User: The target is the cell division protein ZapA from Alphaproteobacteria: MGQVQATINGRLYKLDCADGQEQRLGELANFVGDKVEQLAKEFGQVGDIRLLMMAALVTADELFDLREELKTRQDSEIVREASSAAEVKAAS

The starting minibinder is: SSEIEQALDEIILMYIIAKNASPEEAKEAFQQLADKFKEMIDEDDDDDEDLKEFYKRLVSAINS

Backbone model:
């Protein structure tokens, strides 16, 4: 089993991982830490659990925005492909 | 996409970190998040495998 130490908002965490996942876990911890520190700067030191929950809500909102963007892009491509197929059928 | 997978992995790690600080408080807070995902899945007409799999991962992490 591997382990990564990460400092997030001034607090040290020891995080367990599968062997060989240390670099990926460290990168994830950096992304999480950046979000937590940004929220702490904006809203103050409101508590580690509250900051982590706020970070999770921000990340979830970004996920839903991205999901909606991808869905809209797929729908536009389906309409464009359907229009192109109809044009080809009419011409043939 | 990898961006969606990254966001999901970040949320799971946020729970793991919160659990290290306060297991009971983390479980309560992230169960509310899990309930919100469930509501969105049930309301969504599209079959979103990524969201369903994330919900399972989050609930499993909370209950472990």
């Amino acid at each position: 089993m591997g382990q990564v130490q990460a400092t997030i908002n001034g607090r040290l965490y020891k995080l367990d991982c599968a062997d060989g996942q240390e670099q990926r876990l460290g990168e994830l911890a950096n992304f999480v830490g950046d979000k937590v520190e940004q929220l702490a700067k904006e809203f103050g030191q409101v508590g580690d659990i509250r900051l982590l929950m706020m970070a999770a809500l921000v990340t979830a909102d970004e996920l839903f925005d991205l999901r909606e963007e991808l869905k809209t892009r797929q729908d536009s491509e389906i309409v464009r492909e359907a229009s192109s197929a109809a044009e080809v059928k009419a011409a043939s | 996409s990898s961006e969606i997978e990254q966001a999901l992995d970040e949320i799971i790690l946020m729970y793991i970190i919160a659990k290290n600080a306060s297991p009971e408080e983390a479980k309560e807070a992230f169960q509310q998040l899990a309930d919100k995902f469930k509501e969105m899945i049930d309301e969504d007409d599209d079959d979103d495998e990524d969201l369903k799999e994330f919900y399972k991962r989050l609930v499993s992490a909370i209950n472990s």

Where do they meet?

Reply: The binder's first two helices cover a largely hydrophobic, helical face of ZapA, including Leu28, Val32, Leu52, Met53, Ala56, Leu63 and Phe64. Acidic binder residues pair with the target's Arg24, Lys35 and Arg67. All structures and effects on binding here are computed from a model of the interface, not measured.

User: What happens when the binder's Leu8 goes to Met and Ala21 to Thr? In the first helix, Leu8 touches target Leu63, while Ala21 grazes target Arg11 and Ile49.

Reply: The pair is predicted to be beneficial and becomes the best design so far. Met8 keeps the Leu63 contact, and Thr21 sits more fully against Arg11 and Ile49. The larger threonine may fill a gap, though either swap could be responsible.

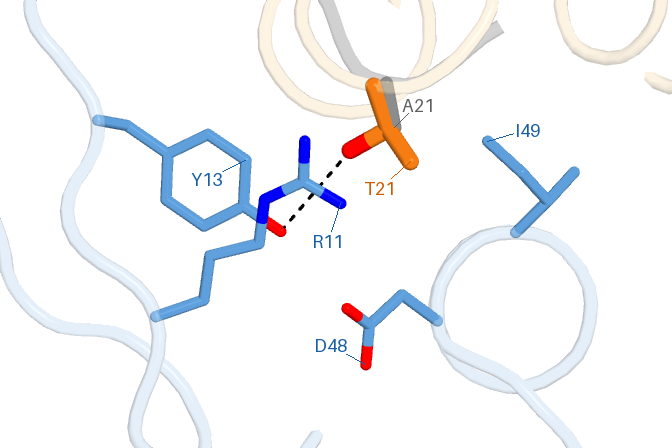
Ala21 to Thr, with the old side chain gray, the new one orange, and target Arg11, Tyr13, Asp48 and Ile49 blue. Only one of the repeated predictions is pictured each time, with dashes for its possible hydrogen bonds; the text follows the consensus of the predictions, so the two can differ.

User: And Phe30 to Arg with Glu49 to Gly? Phe30, in the second helix, lies against target Met53 and Ala56; Glu49, in the third, has no steady partner.

Reply: Predicted affinity decreases sharply, and the binder can no longer be placed with confidence. A charge on that nonpolar patch is probably costly, and glycine may also weaken the third helix.

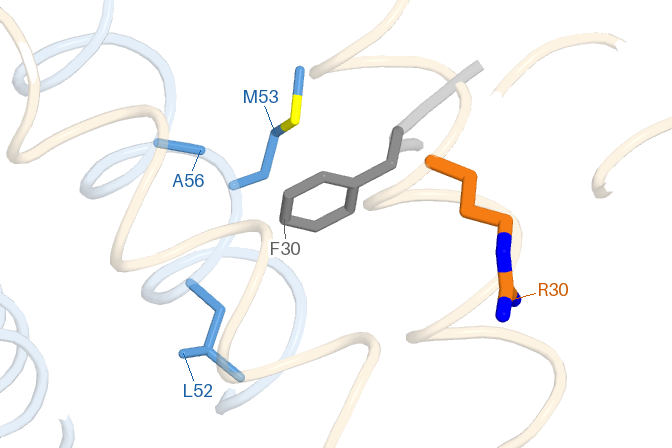
Phe30 to Arg, overlaid on the earlier design's pose, near target Leu52, Met53 and Ala56.

User: What about Ala7 to Met and Leu51 to Met? Ala7 touches target Leu63, and Leu51, in the third helix, touches target Phe64.

Reply: The variant is predicted to be neutral and is not kept. Met7 adds target Thr59 and Glu62, and Met51 adds Leu63 and Arg67. Ordering these flexible side chains may cost what their contacts gain.

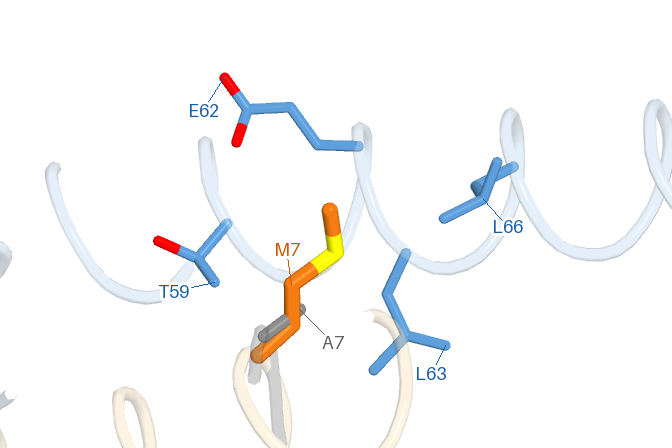
Ala7 to Met beside target Thr59, Glu62, Leu63 and Leu66.

User: Suppose Thr21 goes to Glu, Lys36 to Ala and Phe37 to Leu. Thr21 meets target Arg11 and Ile49; in the second helix, Lys36 brushes target Leu57 and Phe37 covers target Ala60 and Phe64.

Reply: That is predicted to be strongly deleterious. Glu21 forms a salt bridge with Arg11 but lies near the target's negative Asp48. Ala36 has no lasting contact, and Leu37 loses Ala60. Repulsion and thinner packing could both contribute.

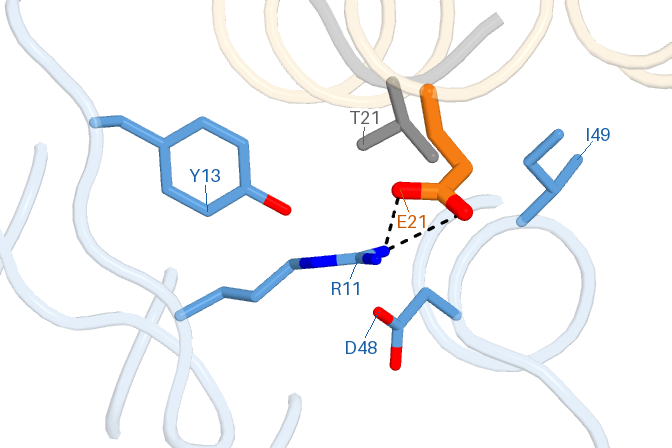
Thr21 to Glu among target Arg11, Tyr13, Asp48 and Ile49.

User: How about Phe30 to Ala, Lys36 to Glu and Asp47 to Glu? The first two touch the target as before, and Asp47, in a loop, has no regular partner.

Reply: Predicted affinity decreases steeply. None of the new residues holds a contact. Uncovering target Met53 and Ala56 is a plausible cause, though the swaps are not separated.

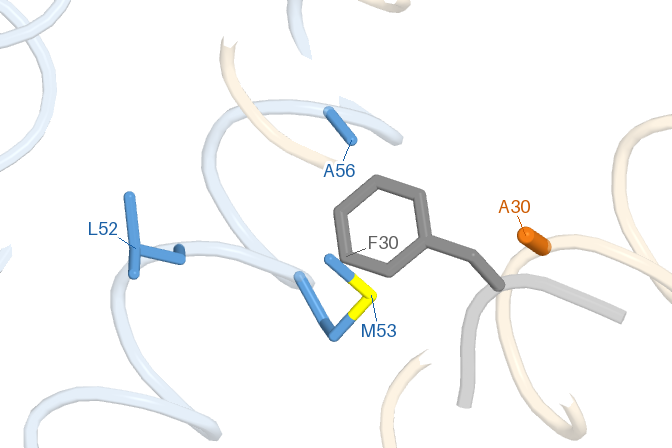
Phe30 to Ala opposite target Leu52, Met53 and Ala56.

User: What of Glu10 to Gln, Glu25 to Ile and Ala29 to Lys? Glu10 touches target Val32 and pairs with Lys35; in the second helix, Glu25 meets target Ile49 and Ala29 target Met53.

Reply: Together they are predicted to be highly deleterious. Gln10 touches target Phe31 and Val32 but loses the salt bridge, while the other two keep their partners. The lost pairing may matter, as may lysine's charge beside nonpolar Met53.

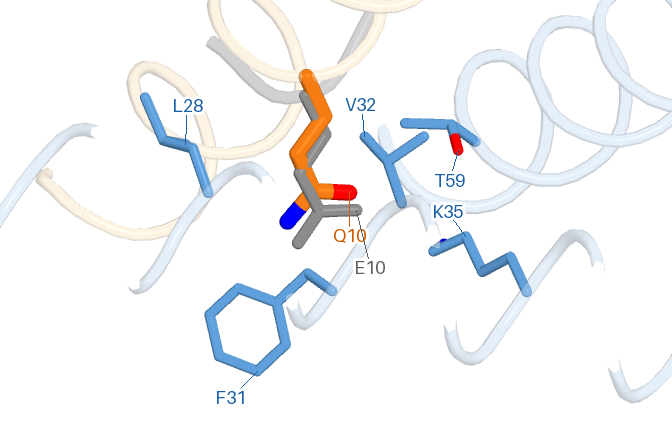
Glu10 to Gln near target Leu28, Phe31, Val32, Lys35 and Thr59.

User: And Leu51, which rests on target Phe64, to Trp?

Reply: Predicted affinity decreases greatly. Trp51 reaches target Leu63, Phe64 and Arg67, but the binder's Ile4 loses target Leu66 and Arg67, and Met8 loses Leu63. Methionine reached the same three residues in a neutral variant, so the bulky double ring may be displacing the first helix.

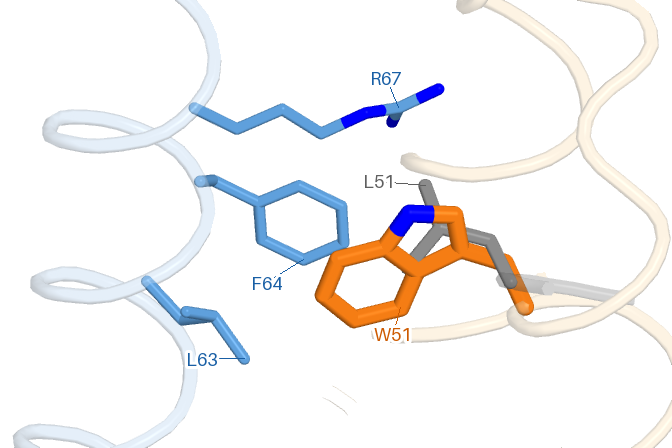
Leu51 to Trp against target Leu63, Phe64 and Arg67.

User: What do Gln6 to Phe, Ala7 to Leu and Ile17 to Leu do? Along the first helix, Gln6 skims target Leu28 and Phe31, Ala7 touches target Leu63, and Ile17 meets target Ile8, Tyr13 and Leu52.

Reply: Predicted affinity increases, and all three carry forward in the best design so far. Phe6 lies against target Glu27, Leu28 and Phe31, Leu7 adds Thr59 and Glu62, and Leu17 trades Ile8 for Leu15. Burying more nonpolar surface likely helps, though no single swap can take the credit.

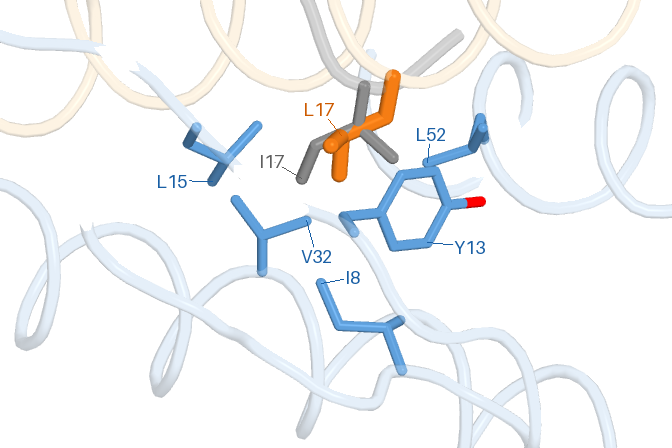
Ile17 to Leu among target Ile8, Tyr13, Leu15, Val32 and Leu52.

User: What about Leu13 to Ser? This first-helix leucine nestles among target Leu15, Leu25, Leu28, Ala29 and Val32.

Reply: It is predicted to be deleterious. Ser13 only grazes Leu28 and Val32, so the small polar side chain probably leaves a hydrophobic pocket unfilled.

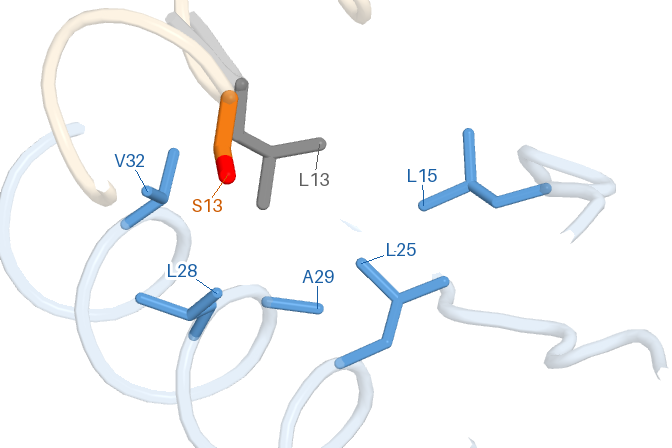
Leu13 to Ser beside target Leu15, Leu25, Leu28, Ala29 and Val32.

User: Take Glu10 to Thr, Met14 to Tyr and Leu51 to Tyr. Glu10 now meets target Phe31, Val32 and Lys35; Met14 touches target Val32, Leu52, Ala55 and Ala56; Leu51 touches target Phe64 and Arg67.

Reply: Predicted affinity is about the same, so these are set aside. Thr10 loses the Lys35 salt bridge, Tyr14 gives up Leu52 but hydrogen-bonds to target Thr59, and Tyr51 hydrogen-bonds to the backbone of target Leu63. Gains may offset losses, and the salt bridge appears dispensable in this combination.

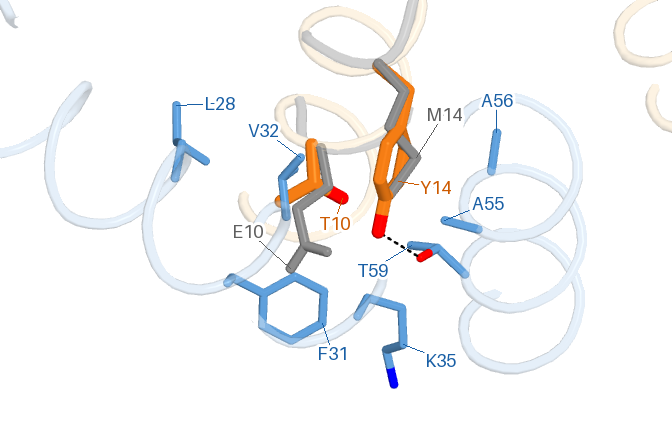
Met14 to Tyr and Glu10 to Thr, with target Phe31, Val32, Lys35, Ala55, Ala56 and Thr59.

User: And Thr21 to Tyr with Ala29 to Gly? They currently touch target Ile49 and Met53, respectively.

Reply: The pair is predicted to be neutral and is left behind. Tyr21 reaches target Arg11 and Leu52 and hydrogen-bonds to Tyr13 and Asp48, while Gly29 nearly loses Met53. Glycine's poorer packing and helix formation might cancel a gain from tyrosine.

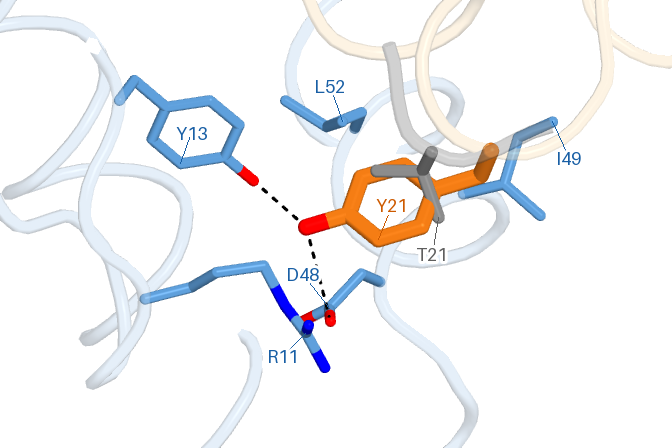
Thr21 to Tyr near target Arg11, Tyr13, Asp48, Ile49 and Leu52.

User: What if Phe37 goes to Arg and Asp44 to Leu? Phe37 covers target Ala60 and Phe64, and Asp44, in the loop, pairs with target Arg67.

Reply: A large decrease in affinity is predicted, with no reliable bound arrangement. Putting charge on a hydrophobic patch and removing a salt bridge could each be to blame.

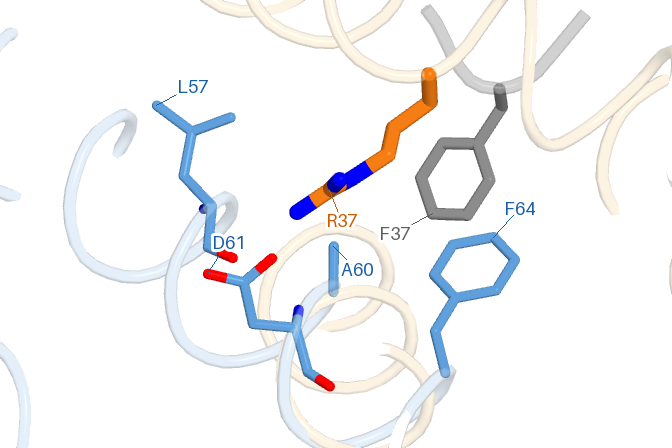
Phe37 to Arg, overlaid on the earlier design's pose, near target Leu57, Ala60, Asp61 and Phe64.

User: How does Phe30 to Leu fare alone, at the contact with target Met53 and Ala56?

Reply: Predicted affinity decreases. Leu30 keeps Met53 but loses Ala56, and the binder's Phe37 loses target Phe64. With the arginine and alanine variants, this suggests the position needs the ring's size as well as its hydrophobicity.

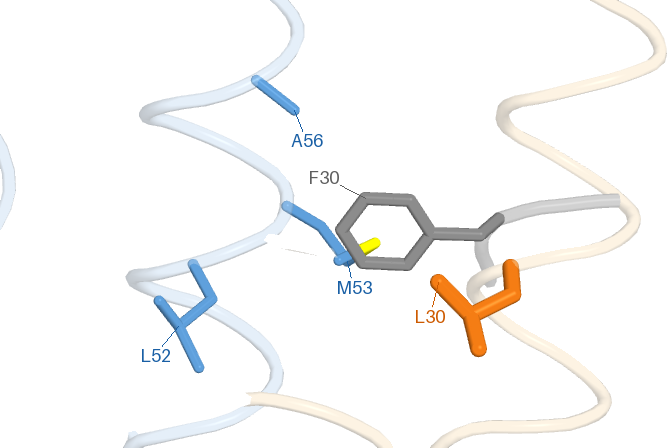
Phe30 to Leu facing target Leu52, Met53 and Ala56.

User: What about Glu3 to Lys and Leu17 back to Ile? Glu3 brushes target Leu66, and Leu17 meets target Tyr13, Leu15 and Leu52.

Reply: These are predicted to be neutral and are not adopted. Lys3 rests on Leu66, and Ile17 loses Leu15. This hints that the earlier gain owed more to Phe6 or Leu7, although Lys3 could mask a loss.

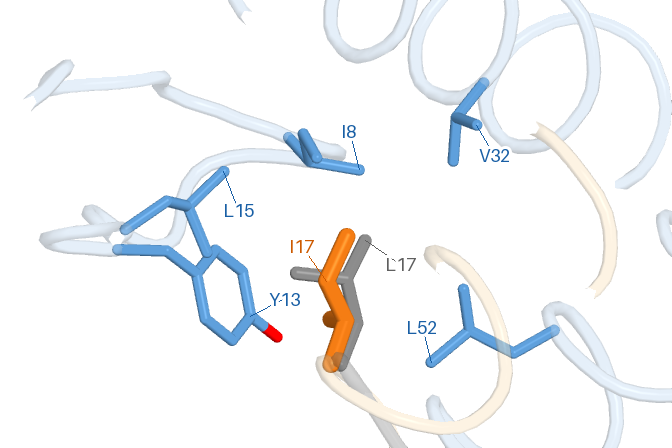
Leu17 to Ile near target Ile8, Tyr13, Leu15, Val32 and Leu52.

User: And Leu33 to Phe? In the second helix, Leu33 only just reaches target Ala56 and Leu57.

Reply: The swap is predicted to be beneficial and joins the best design so far. Phe33 settles onto Ala56, Leu57 and Ala60, while the binder's Lys36 gains target Leu57 and Phe37 gains Leu63, though Ile11 loses Ala60. The small target alanines probably leave room that the ring fills better than leucine.

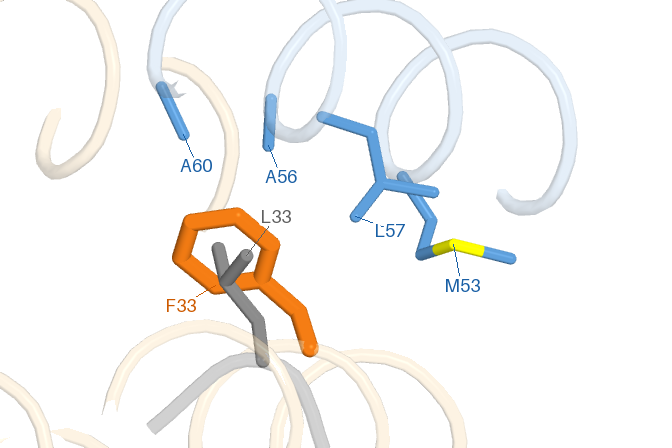
Leu33 to Phe against target Met53, Ala56, Leu57 and Ala60.

User: What does Leu17 to Met do? The leucine still touches target Tyr13, Leu15 and Leu52.

Reply: Predicted affinity is essentially unchanged, so leucine stays. Met17 exchanges Leu15 for target Ile8 and Val32, while the binder's Leu13 loses Val32. This pocket seems to accept several similarly sized hydrophobic residues.

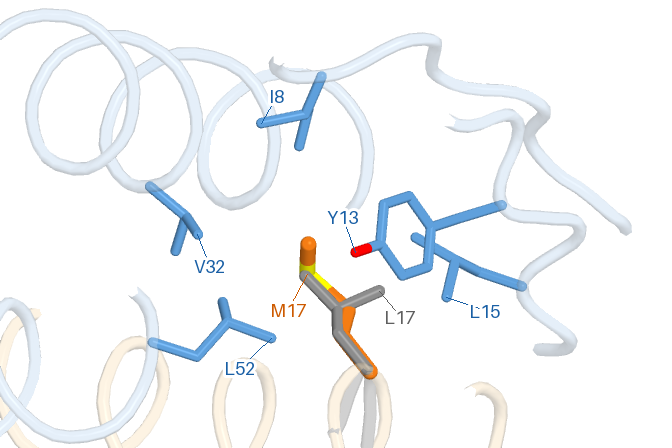
Leu17 to Met among target Ile8, Tyr13, Leu15, Val32 and Leu52.

User: Which design comes out best overall?

Reply: The one carrying Phe6, Leu7, Met8, Leu17, Thr21 and Phe33. Its interface is confidently modelled, and its predicted affinity is far above the starting design's.

Its sequence is: SSEIEFLMDEIILMYILAKNTSPEEAKEAFQQFADKFKEMIDEDDDDDEDLKEFYKRLVSAINS

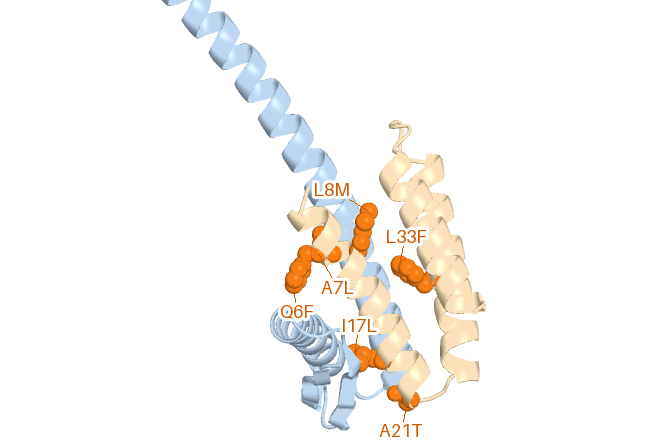
The whole final complex, with the target pale blue, the binder pale orange, and side chains that differ from the start as orange spheres.

User: So what does ZapA want from a binder?

Reply: The predictions favor broad hydrophobic coverage from two helices. On the binder's second helix, Phe30 and Phe33 each outperform leucine over the target's Met53 to Ala60 stretch, and Phe37 extends the aromatic row to Phe64. On the first, Leu13 fills the pocket around target Leu25, Leu28 and Val32, while position 17 takes leucine, isoleucine or methionine. Phe6, Leu7, Met8 and Thr21 are favored too, though only as parts of combined swaps. At the edges, acidic binder residues 9, 10, 44, 46 and 48 pair with target Arg24, Lys35, Arg67 and Lys71, but their individual worth is untested.

The predictions argue against a small polar residue at binder position 13, a smaller side chain at 30 and tryptophan at 51. Less certainly, they also disfavor arginine at 30 or 37 and glutamate at 21, near target Asp48. Extra contacts alone do not ensure a predicted gain: a larger side chain seems to help where it fills a gap without disturbing the packing around it.